Q: The target is the bacterial flagellar secretion chaperone FliS.

Target sequence: MYAARRAIGAYAQVGIETSVVDANPHRLIAMLFDGARAAIKLAAASIQRGDVFAKLRAIEKAMSIIGQGLQASLDHERGGDIAVQLNNLYDYMLRRLLVANSNNDLTILAEVDGLLAPLQDAWLAIGQTGAAVANHHLSVVG

Starting minibinder sequence: MEELVKKIFKLFKEEREKYAEEIEKGDPEARKAASEGLRKELEERLIKDPEGLKETVYKLLVEN

In silico complex, binder last:
């Protein structure tokens, strides 16, 4: 059991390293979105099973990815209104994650993931032709 | 906060629409070029330090 998990972890590590080395900046941001959402899901699972240390590590990782990765990557000189709005949204997410950690609040974790998901979708759509437009058109406009 | 996310999504959609006619009219090569142009424009506008970003992502996702 544990030997198989270590081997799987090693493969995941090599896969991530290769992806980062070859990634363009657009893909690097996409990886950060995916990593933040994965960390939030792990935090939620850790809360549900009462694993306080796993929760702490997962929330710290989510906050590092959002703050040091996504937020810190923003170009405020060229990004204009988009950069300002993204910065405010990332700052909100960080504040909410602090509260989720203090209160073990699964609803707040779902809230932050619900903000990241449409951002990730919008970001991925920029790098694609056709497929992203079709998915967007299939979405019911509110 | 949902209004903020909708505003950001609208801003991204507006950037995509600058290339919409090229995407709809073009052959596969024209569509690829338009998509790459949009991606590179947003990379240059939104990402302060692309080379530093690679190191940051490696640190955050590979090292821990």
């Amino acid at each position: 059991m544990y030997a198989a998990r270590r081997a799987i972890g090693a493969y995941a590590q090599v896969g991530i390293e290769t992806s980062v080395v070859d990634a363009n900046p657009h893909r690097l941001i996409a990886m950060l979105f995916d990593g933040a959402r994965a960390a939030i899901k792990l935090a939620a699972a850790s809360i549900q099973r009462g694993d306080v240390f796993a929760k702490l590590r997962a929330i710290e990782k989510a906050m590092s990815i959002i703050g040091q990765g996504l937020q810190a990557s923003l170009d405020h000189e060229r990004g204009g209104d988009i950069a300002v709005q993204l910065n405010n949204l990332y700052d909100y997410m960080l504040r909410r994650l602090l509260v989720a950690n203090s209160n073990n609040d699964l609803t707040i974790l779902a809230e932050v993931d619900g903000l990241l998901a449409p951002l990730q979708d919008a970001w991925l759509a920029i790098g694609q032709t056709g497929a992203a437009v079709a998915n967007h058109h299939l979405s019911v406009v509110g | 906060m949902e209004e903020l996310v909708k505003k950001i999504f609208k801003l991204f959609k507006e950037e995509r629409e600058k290339y919409a006619e090229e995407i709809e009219k073009g052959d596969p090569e024209a569509r690829k070029a338009a998509s790459e142009g949009l991606r590179k424009e947003l990379e240059e506008r939104l990402i302060k330090d692309p080379e530093g970003l690679k190191e940051t992502v490696y640190k955050l996702l590979v090292e821990n």

A: Every structure and every effect on binding discussed here is a model's prediction, with nothing measured in the laboratory.

Q: What happens with Leu61→Ala, in the binder's third helix?

A: Leu61 lies against the target's Met31, Leu32 and Ile65. Cutting it back to alanine brings a predicted loss, so the starting design remains the incumbent, the one to beat. Ala61 touches only the target's Ile16, and nearby the binder's Val57 and Val62 lose their contacts with the target's Val20 and Glu17, respectively. A methyl group is probably too small to cover the hydrophobic patch that leucine reaches.

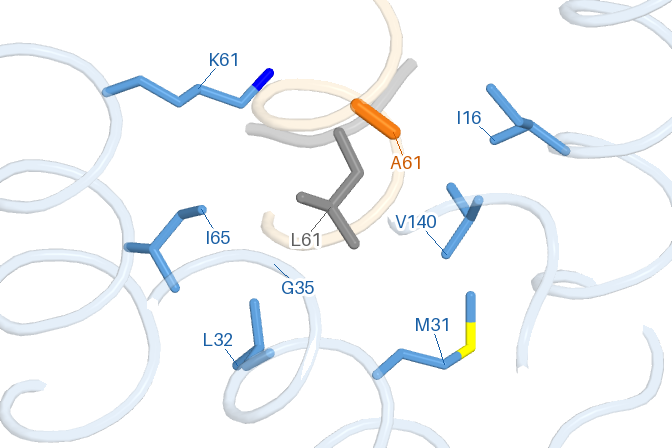
Binder edit Leu61→Ala, with the old side chain in gray, the new one in orange, and target residues including Ile16, Met31, Leu32 and Ile65 in blue. In every panel, a dashed line is a polar contact in that particular model; only those that persist from model to model count as bonds in the text.

Q: And Leu60→Met, next door?

A: Leu60 rests on the target's Ser64, Ile65 and Gln68. Predicted binding is about the same with methionine, and the edit is not kept. Met60 holds those contacts, adds the target's Gly69 and makes a backbone hydrogen bond to its Lys61. Other contacts appear elsewhere, but the binder's Leu61 comes off the target's Ile65. This partly polar surface seems to accept either hydrophobic side chain.

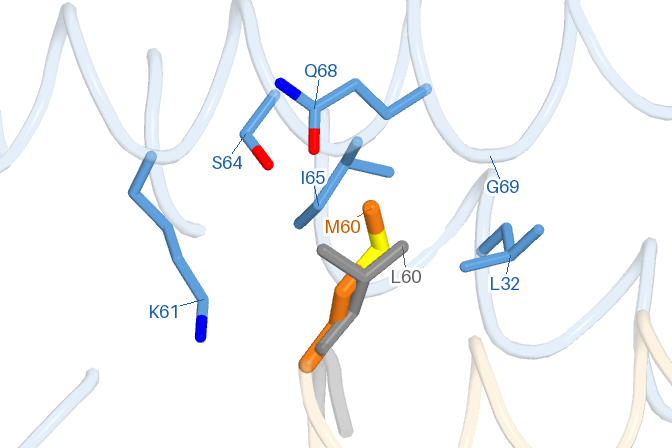
Binder edit Leu60→Met beside the target's Lys61, Ser64, Ile65, Gln68 and Gly69.

Q: How does the binder respond to Leu61→Ile?

A: This again replaces the leucine on the target's Met31, Leu32 and Ile65. The prediction shows neither gain nor loss, so leucine stays. Ile61 still meets Leu32 and Ile65, while the binder's Val57 picks up Met31. Taken with the alanine mutant, this suggests that the patch needs hydrophobic bulk but tolerates different branching.

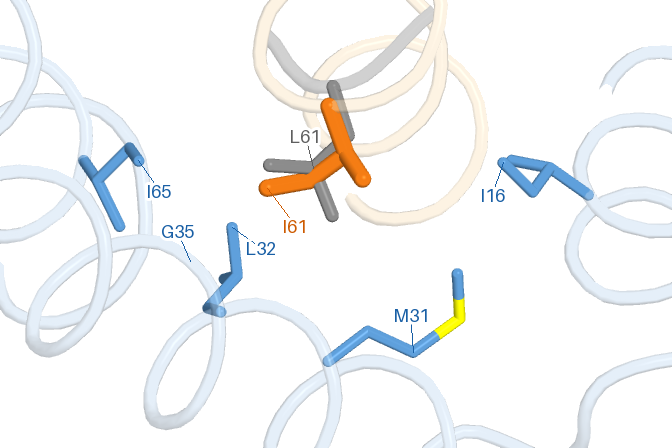
Binder edit Leu61→Ile with the target's Met31, Leu32 and Ile65.

Q: What about Met1→Leu, at the binder's amino terminus?

A: Met1 spans the target's Leu89, Tyr92 and Leu115. The mutant shows a predicted loss and is set aside. Leu1 retains only Tyr92, and the binder's Phe12 also loses the target's Trp123. Methionine's longer, unbranched chain can probably stretch across this nonpolar surface in a way that leucine cannot.

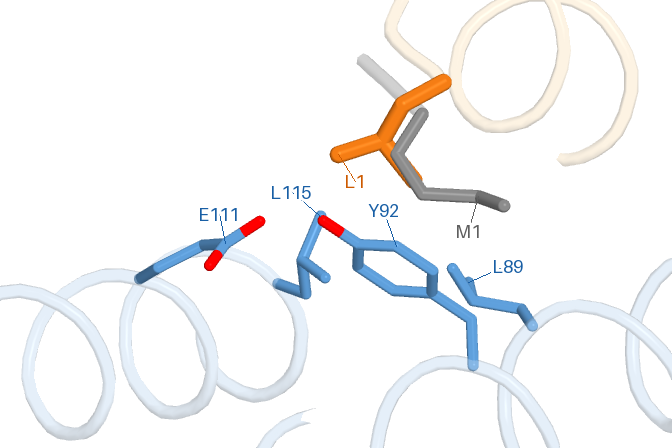
Binder edit Met1→Leu near the target's Leu89, Tyr92 and Leu115.

Q: What does Leu53→Val do in the binder's third helix?

A: Leu53 sits against the target's Leu28 and Ile29. A predicted loss follows, leaving the incumbent in place. Val53 keeps Leu28 but trades Ile29 for the target's Ser73. The binder's Tyr58 loses its hydrogen bond to the target's Glu17, although binder Ile47 gains target Trp123. Valine is shorter and less suited to a helix, and either property could unsettle the fit.

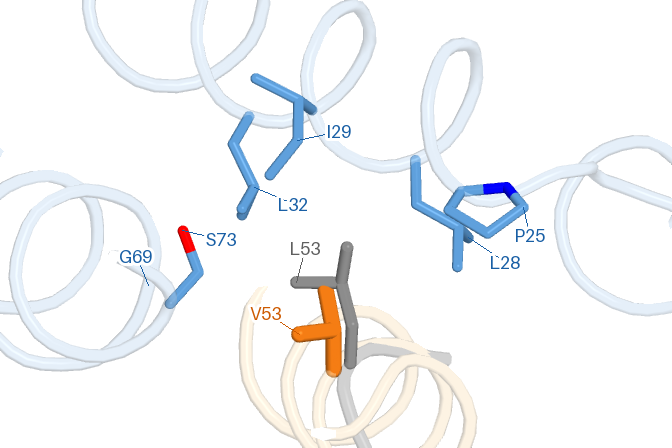
Binder edit Leu53→Val among the target's Leu28, Ile29 and Ser73.

Q: How does Arg16→Ile fare, in the binder's first helix?

A: Arg16 only grazes the target's Val133. Isoleucine gives a predicted loss and is not adopted. It does settle against the target's Ile126 and Val133, but the target's Trp123 exchanges binder Phe12 for binder Ile47, and the backbone of binder Glu44 loses a hydrogen bond to target Arg78. New hydrophobic contact at the rim may come at the cost of the fit elsewhere.

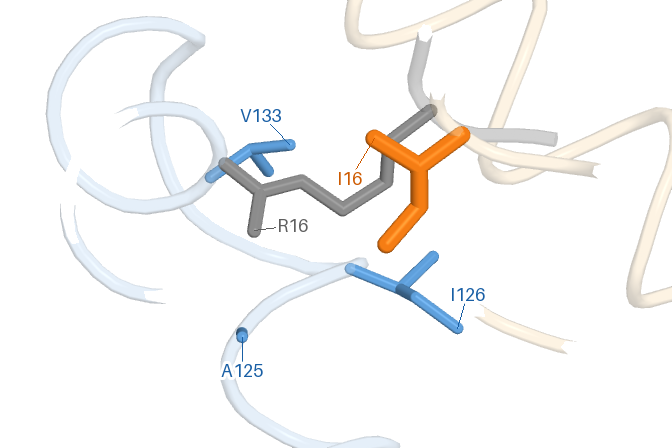
Binder edit Arg16→Ile with the target's Ala125, Ile126 and Val133.

Q: What comes of Ser35→Ala, in the binder's second helix?

A: Ser35 brushes the target loop running from Ile126 to Thr129. Here there is a predicted gain, and the mutant becomes the incumbent. Ala35 rests against the target's Thr129, though the backbone hydrogen bond from binder Glu44 to target Arg78 disappears. Alanine favors a helix and has no hydroxyl needing water or another partner, which may let it sit more comfortably against the loop.

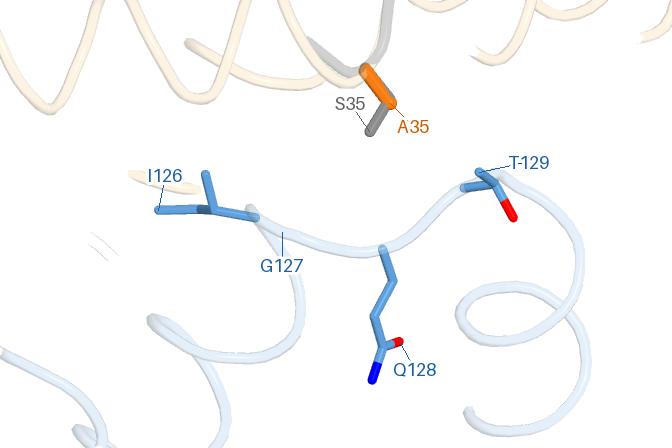
Binder edit Ser35→Ala beside the target's Ile126, Gly127, Gln128 and Thr129.

Q: With Ala35 in the binder, what does Leu46→Val do?

A: Leu46, at the end of the second helix, nestles among the target's Ile82, Ala83 and Trp123, and its backbone hydrogen-bonds to that of the target's Asp75. The predicted loss is large, and leucine stays. The mutant cannot be placed reliably on the target, so its contacts are unknown. Valine may simply be too short for this pocket.

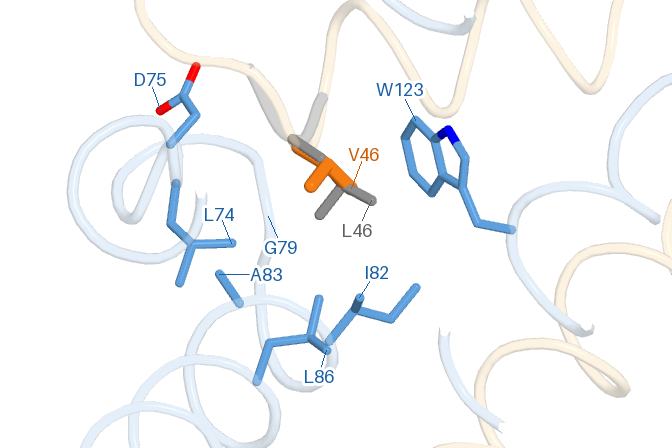
Binder edit Leu46→Val with the target's Asp75, Ile82, Ala83 and Trp123.

Q: And Leu46→Asp, at the same position?

A: This removes the same leucine from the target's Ile82, Ala83 and Trp123. It too produces a large predicted loss and is discarded. No trustworthy bound arrangement emerges, but general chemistry suggests a reason: burying a carboxylate among nonpolar groups is costly, and the target's nearby Asp75 could repel it.

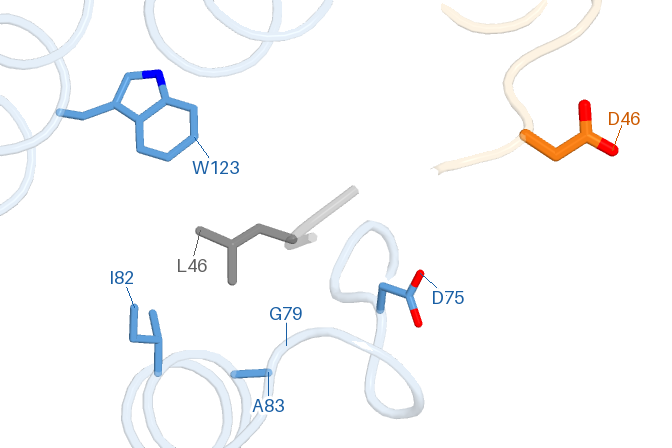
Binder edit Leu46→Asp, laid onto the incumbent's pose, with the target's Asp75, Ile82, Ala83 and Trp123.

Q: What about Arg39→Ala, earlier in that binder helix?

A: Arg39 lies along the target's Asn24 and His26. Removing its long side chain causes a large predicted loss, so the incumbent stands. Ala39 merely skims the target's Ile126 and Gly127, and binder Phe12 loses target Trp123. Arginine's reach to that polar stretch probably matters, though this mutant cannot separate length from charge.

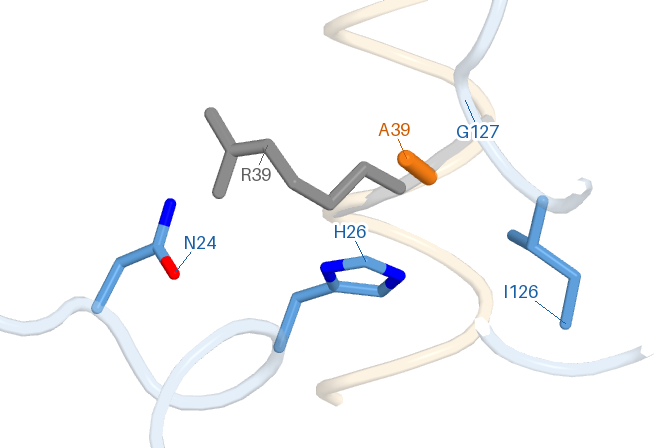
Binder edit Arg39→Ala near the target's Asn24, His26, Ile126 and Gly127.

Q: How does Pro50→Ile turn out?

A: Pro50 begins the binder's third helix and leans on the target's Pro25. The outcome is a large predicted loss, and proline is retained. The modelled complex is too uncertain to assign new contacts. Proline's rigid ring may set the turn into the helix, which a bulky isoleucine could disturb.

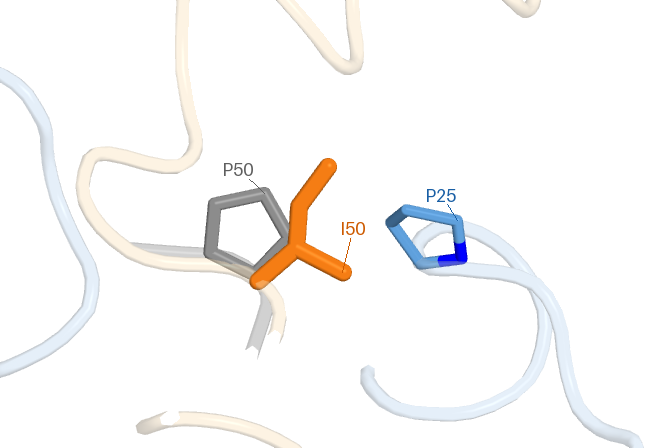
Binder edit Pro50→Ile beside the target's Pro25.

Q: What is the effect of Glu44→Gln, in the binder's second helix?

A: In the incumbent, Glu44 makes only glancing contact with the target's Asp75 and Arg78. The prediction is essentially unchanged, and the edit is not carried forward. Gln44 is just as loosely engaged with both, so the negative charge appears to contribute little overall.

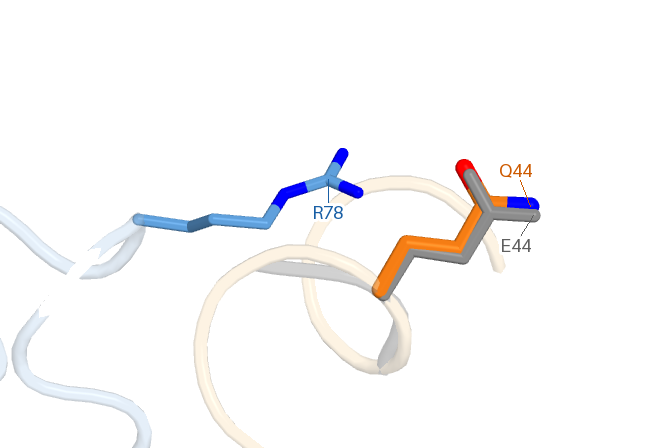
Binder edit Glu44→Gln with the target's Arg78.

Q: And Glu2→Ile, at the start of the binder's first helix?

A: Glu2 scarcely reaches the target's Leu115. The mutant comes out level with the incumbent in predicted binding, so glutamate stays. Ile2 finds no lasting partner, while binder Val5 loses target Leu115 and binder Leu38 loses target Ile126. The position probably faces mostly solvent, where a hydrophobic group has little to offer.

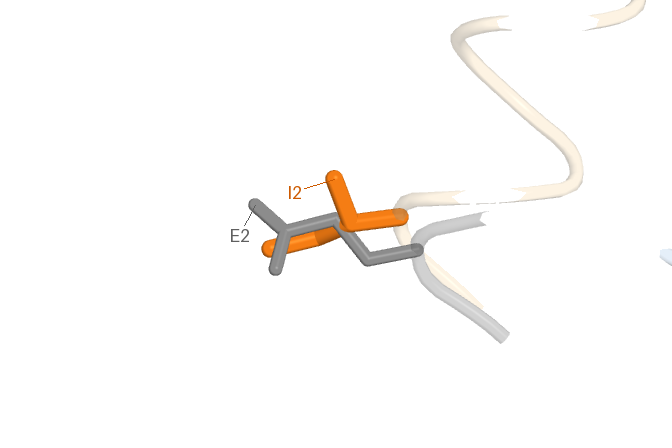
Binder edit Glu2→Ile, with no target residue close enough to be drawn.

Q: What happens with Phe9→Leu, further along that helix?

A: Phe9 presses on the target's Ala122. Leucine brings a large predicted gain, and this mutant, which also carries Ala35, takes over as the incumbent. Leu9 meets the target's Pro118 instead, and the binder's Phe12 also gives up Ala122. A smaller side chain may let the helix seat more easily, but the contacts alone do not explain so large an effect.

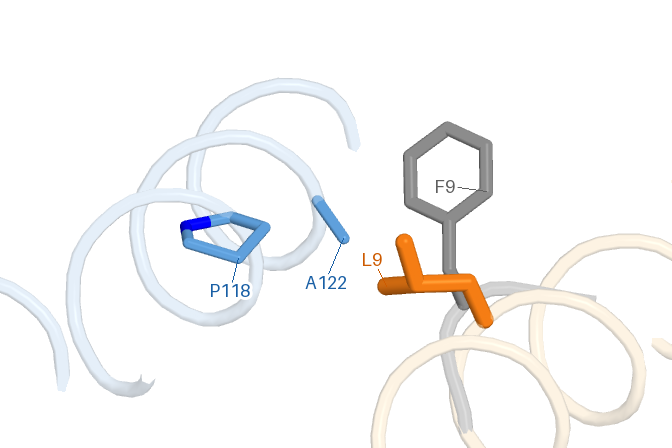
Binder edit Phe9→Leu beside the target's Pro118 and Ala122.

Q: How does Leu46→Val behave now that the binder has Leu9?

A: Leu46 still lies against the target's Ile82 and Trp123, with its backbone bonded to the target's Asp75. Once more the predicted loss is large, and the incumbent holds. Val46 keeps the hydrogen bond but loses both side-chain contacts, and new contacts from the binder's Phe12, Arg16 and Leu60 do not compensate. This supports the idea that leucine's reach into the pocket is what counts.

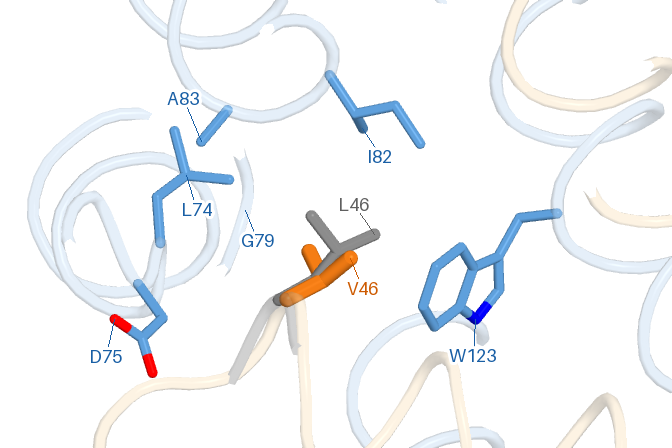
Binder edit Leu46→Val among the target's Leu74, Asp75, Ile82 and Trp123.

Q: What does Arg16→Lys do to the binder?

A: Arg16 now lightly touches the target's Ala125 and Gln128. Predicted binding hardly moves, so arginine remains. Lys16 grazes Ala125, and binder Glu44 regains its backbone hydrogen bond to target Arg78. Alongside the isoleucine mutant, this suggests that a flexible, charged side chain suits the rim, with little preference between these two.

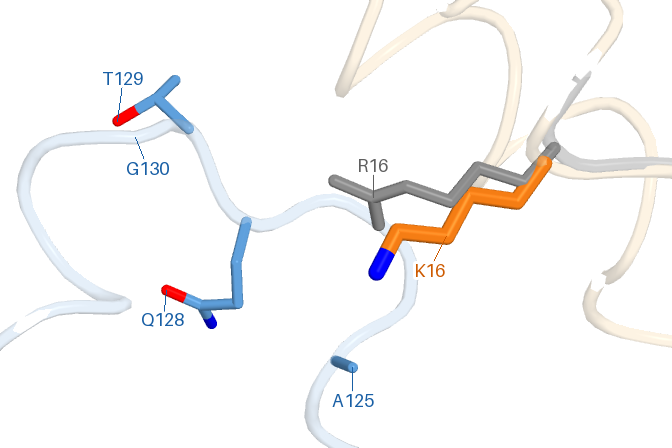
Binder edit Arg16→Lys near the target's Ala125 and Gln128.

Q: What about Ile8→Val, also in the binder's first helix?

A: Ile8 fits among the target's Gln85, Leu86, Leu89 and Leu119. There is no clear predicted gain or loss, and isoleucine is kept. Val8 gives up Leu89 but holds the rest, and the bond from binder Glu44 to target Arg78 returns here too. The binder's Met1, Leu4 and Val5 still cover Leu89, which may be why the shorter side chain is tolerated.

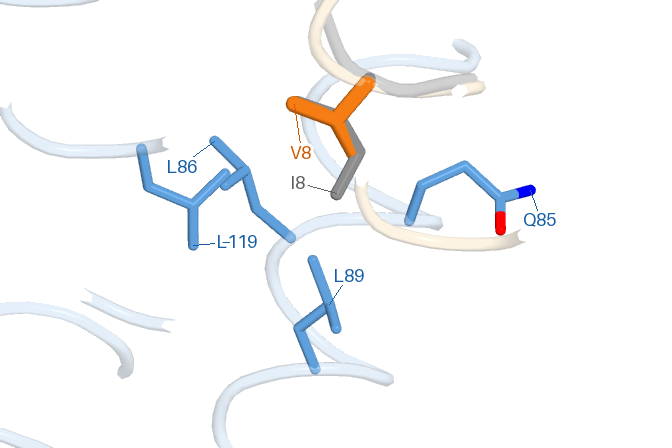
Binder edit Ile8→Val with the target's Gln85, Leu86, Leu89 and Leu119.

Q: Which design is best overall?

A: It is the one carrying Ser35→Ala and Phe9→Leu, which shows a large predicted gain over the start and a confidently modelled interface.

Its sequence is: MEELVKKILKLFKEEREKYAEEIEKGDPEARKAAAEGLRKELEERLIKDPEGLKETVYKLLVEN

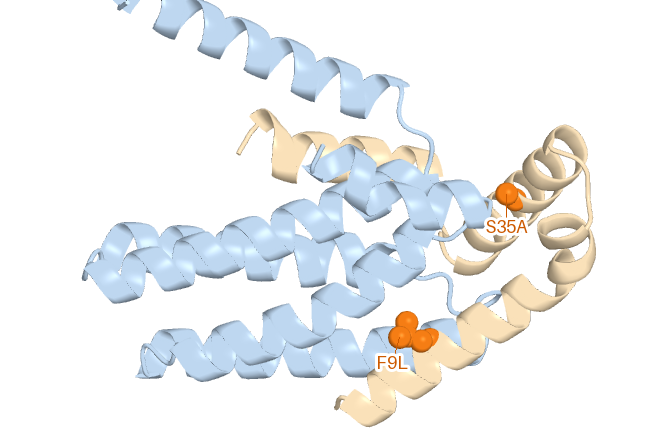
The whole final complex, with the target in pale blue, the binder in pale orange, and the side chains from Phe9→Leu and Ser35→Ala as orange spheres.

Q: So what does FliS want from a binder?

A: The predictions favor hydrophobic contact from all three binder helices. Along the first, Met1, Leu4, Val5 and Ile8 cover the area around the target's Leu89, and Phe12 meets its Ile82, Trp123 and Ile126. In the second, Leu46 reaches the target's Ile82 and Trp123, while Arg39 extends to its His26. In the third, Pro50 meets the target's Pro25, and Leu53, Val57 and Leu61 line the surface around its Leu28 and Leu32. Backbone hydrogen bonds from binder Arg45, Leu46 and Lys48 fasten the middle of the chain to the target.

On the binder, the predictions favor methionine at position 1, leucine over phenylalanine at 9, alanine over serine at 35, the long arginine at 39, leucine at 46 and 53, proline at 50, and leucine or isoleucine at 61. Positions 8, 16, 44 and 60 accept the conservative edits tried, and position 2 accepts isoleucine. The edits to avoid are shortening the side chains at 39, 46, 53 or 61, putting a negative charge at 46, and placing isoleucine at 16 or 50. Added contacts alone do not ensure a predicted gain, and matching each side chain's size and shape to its site appears to matter more.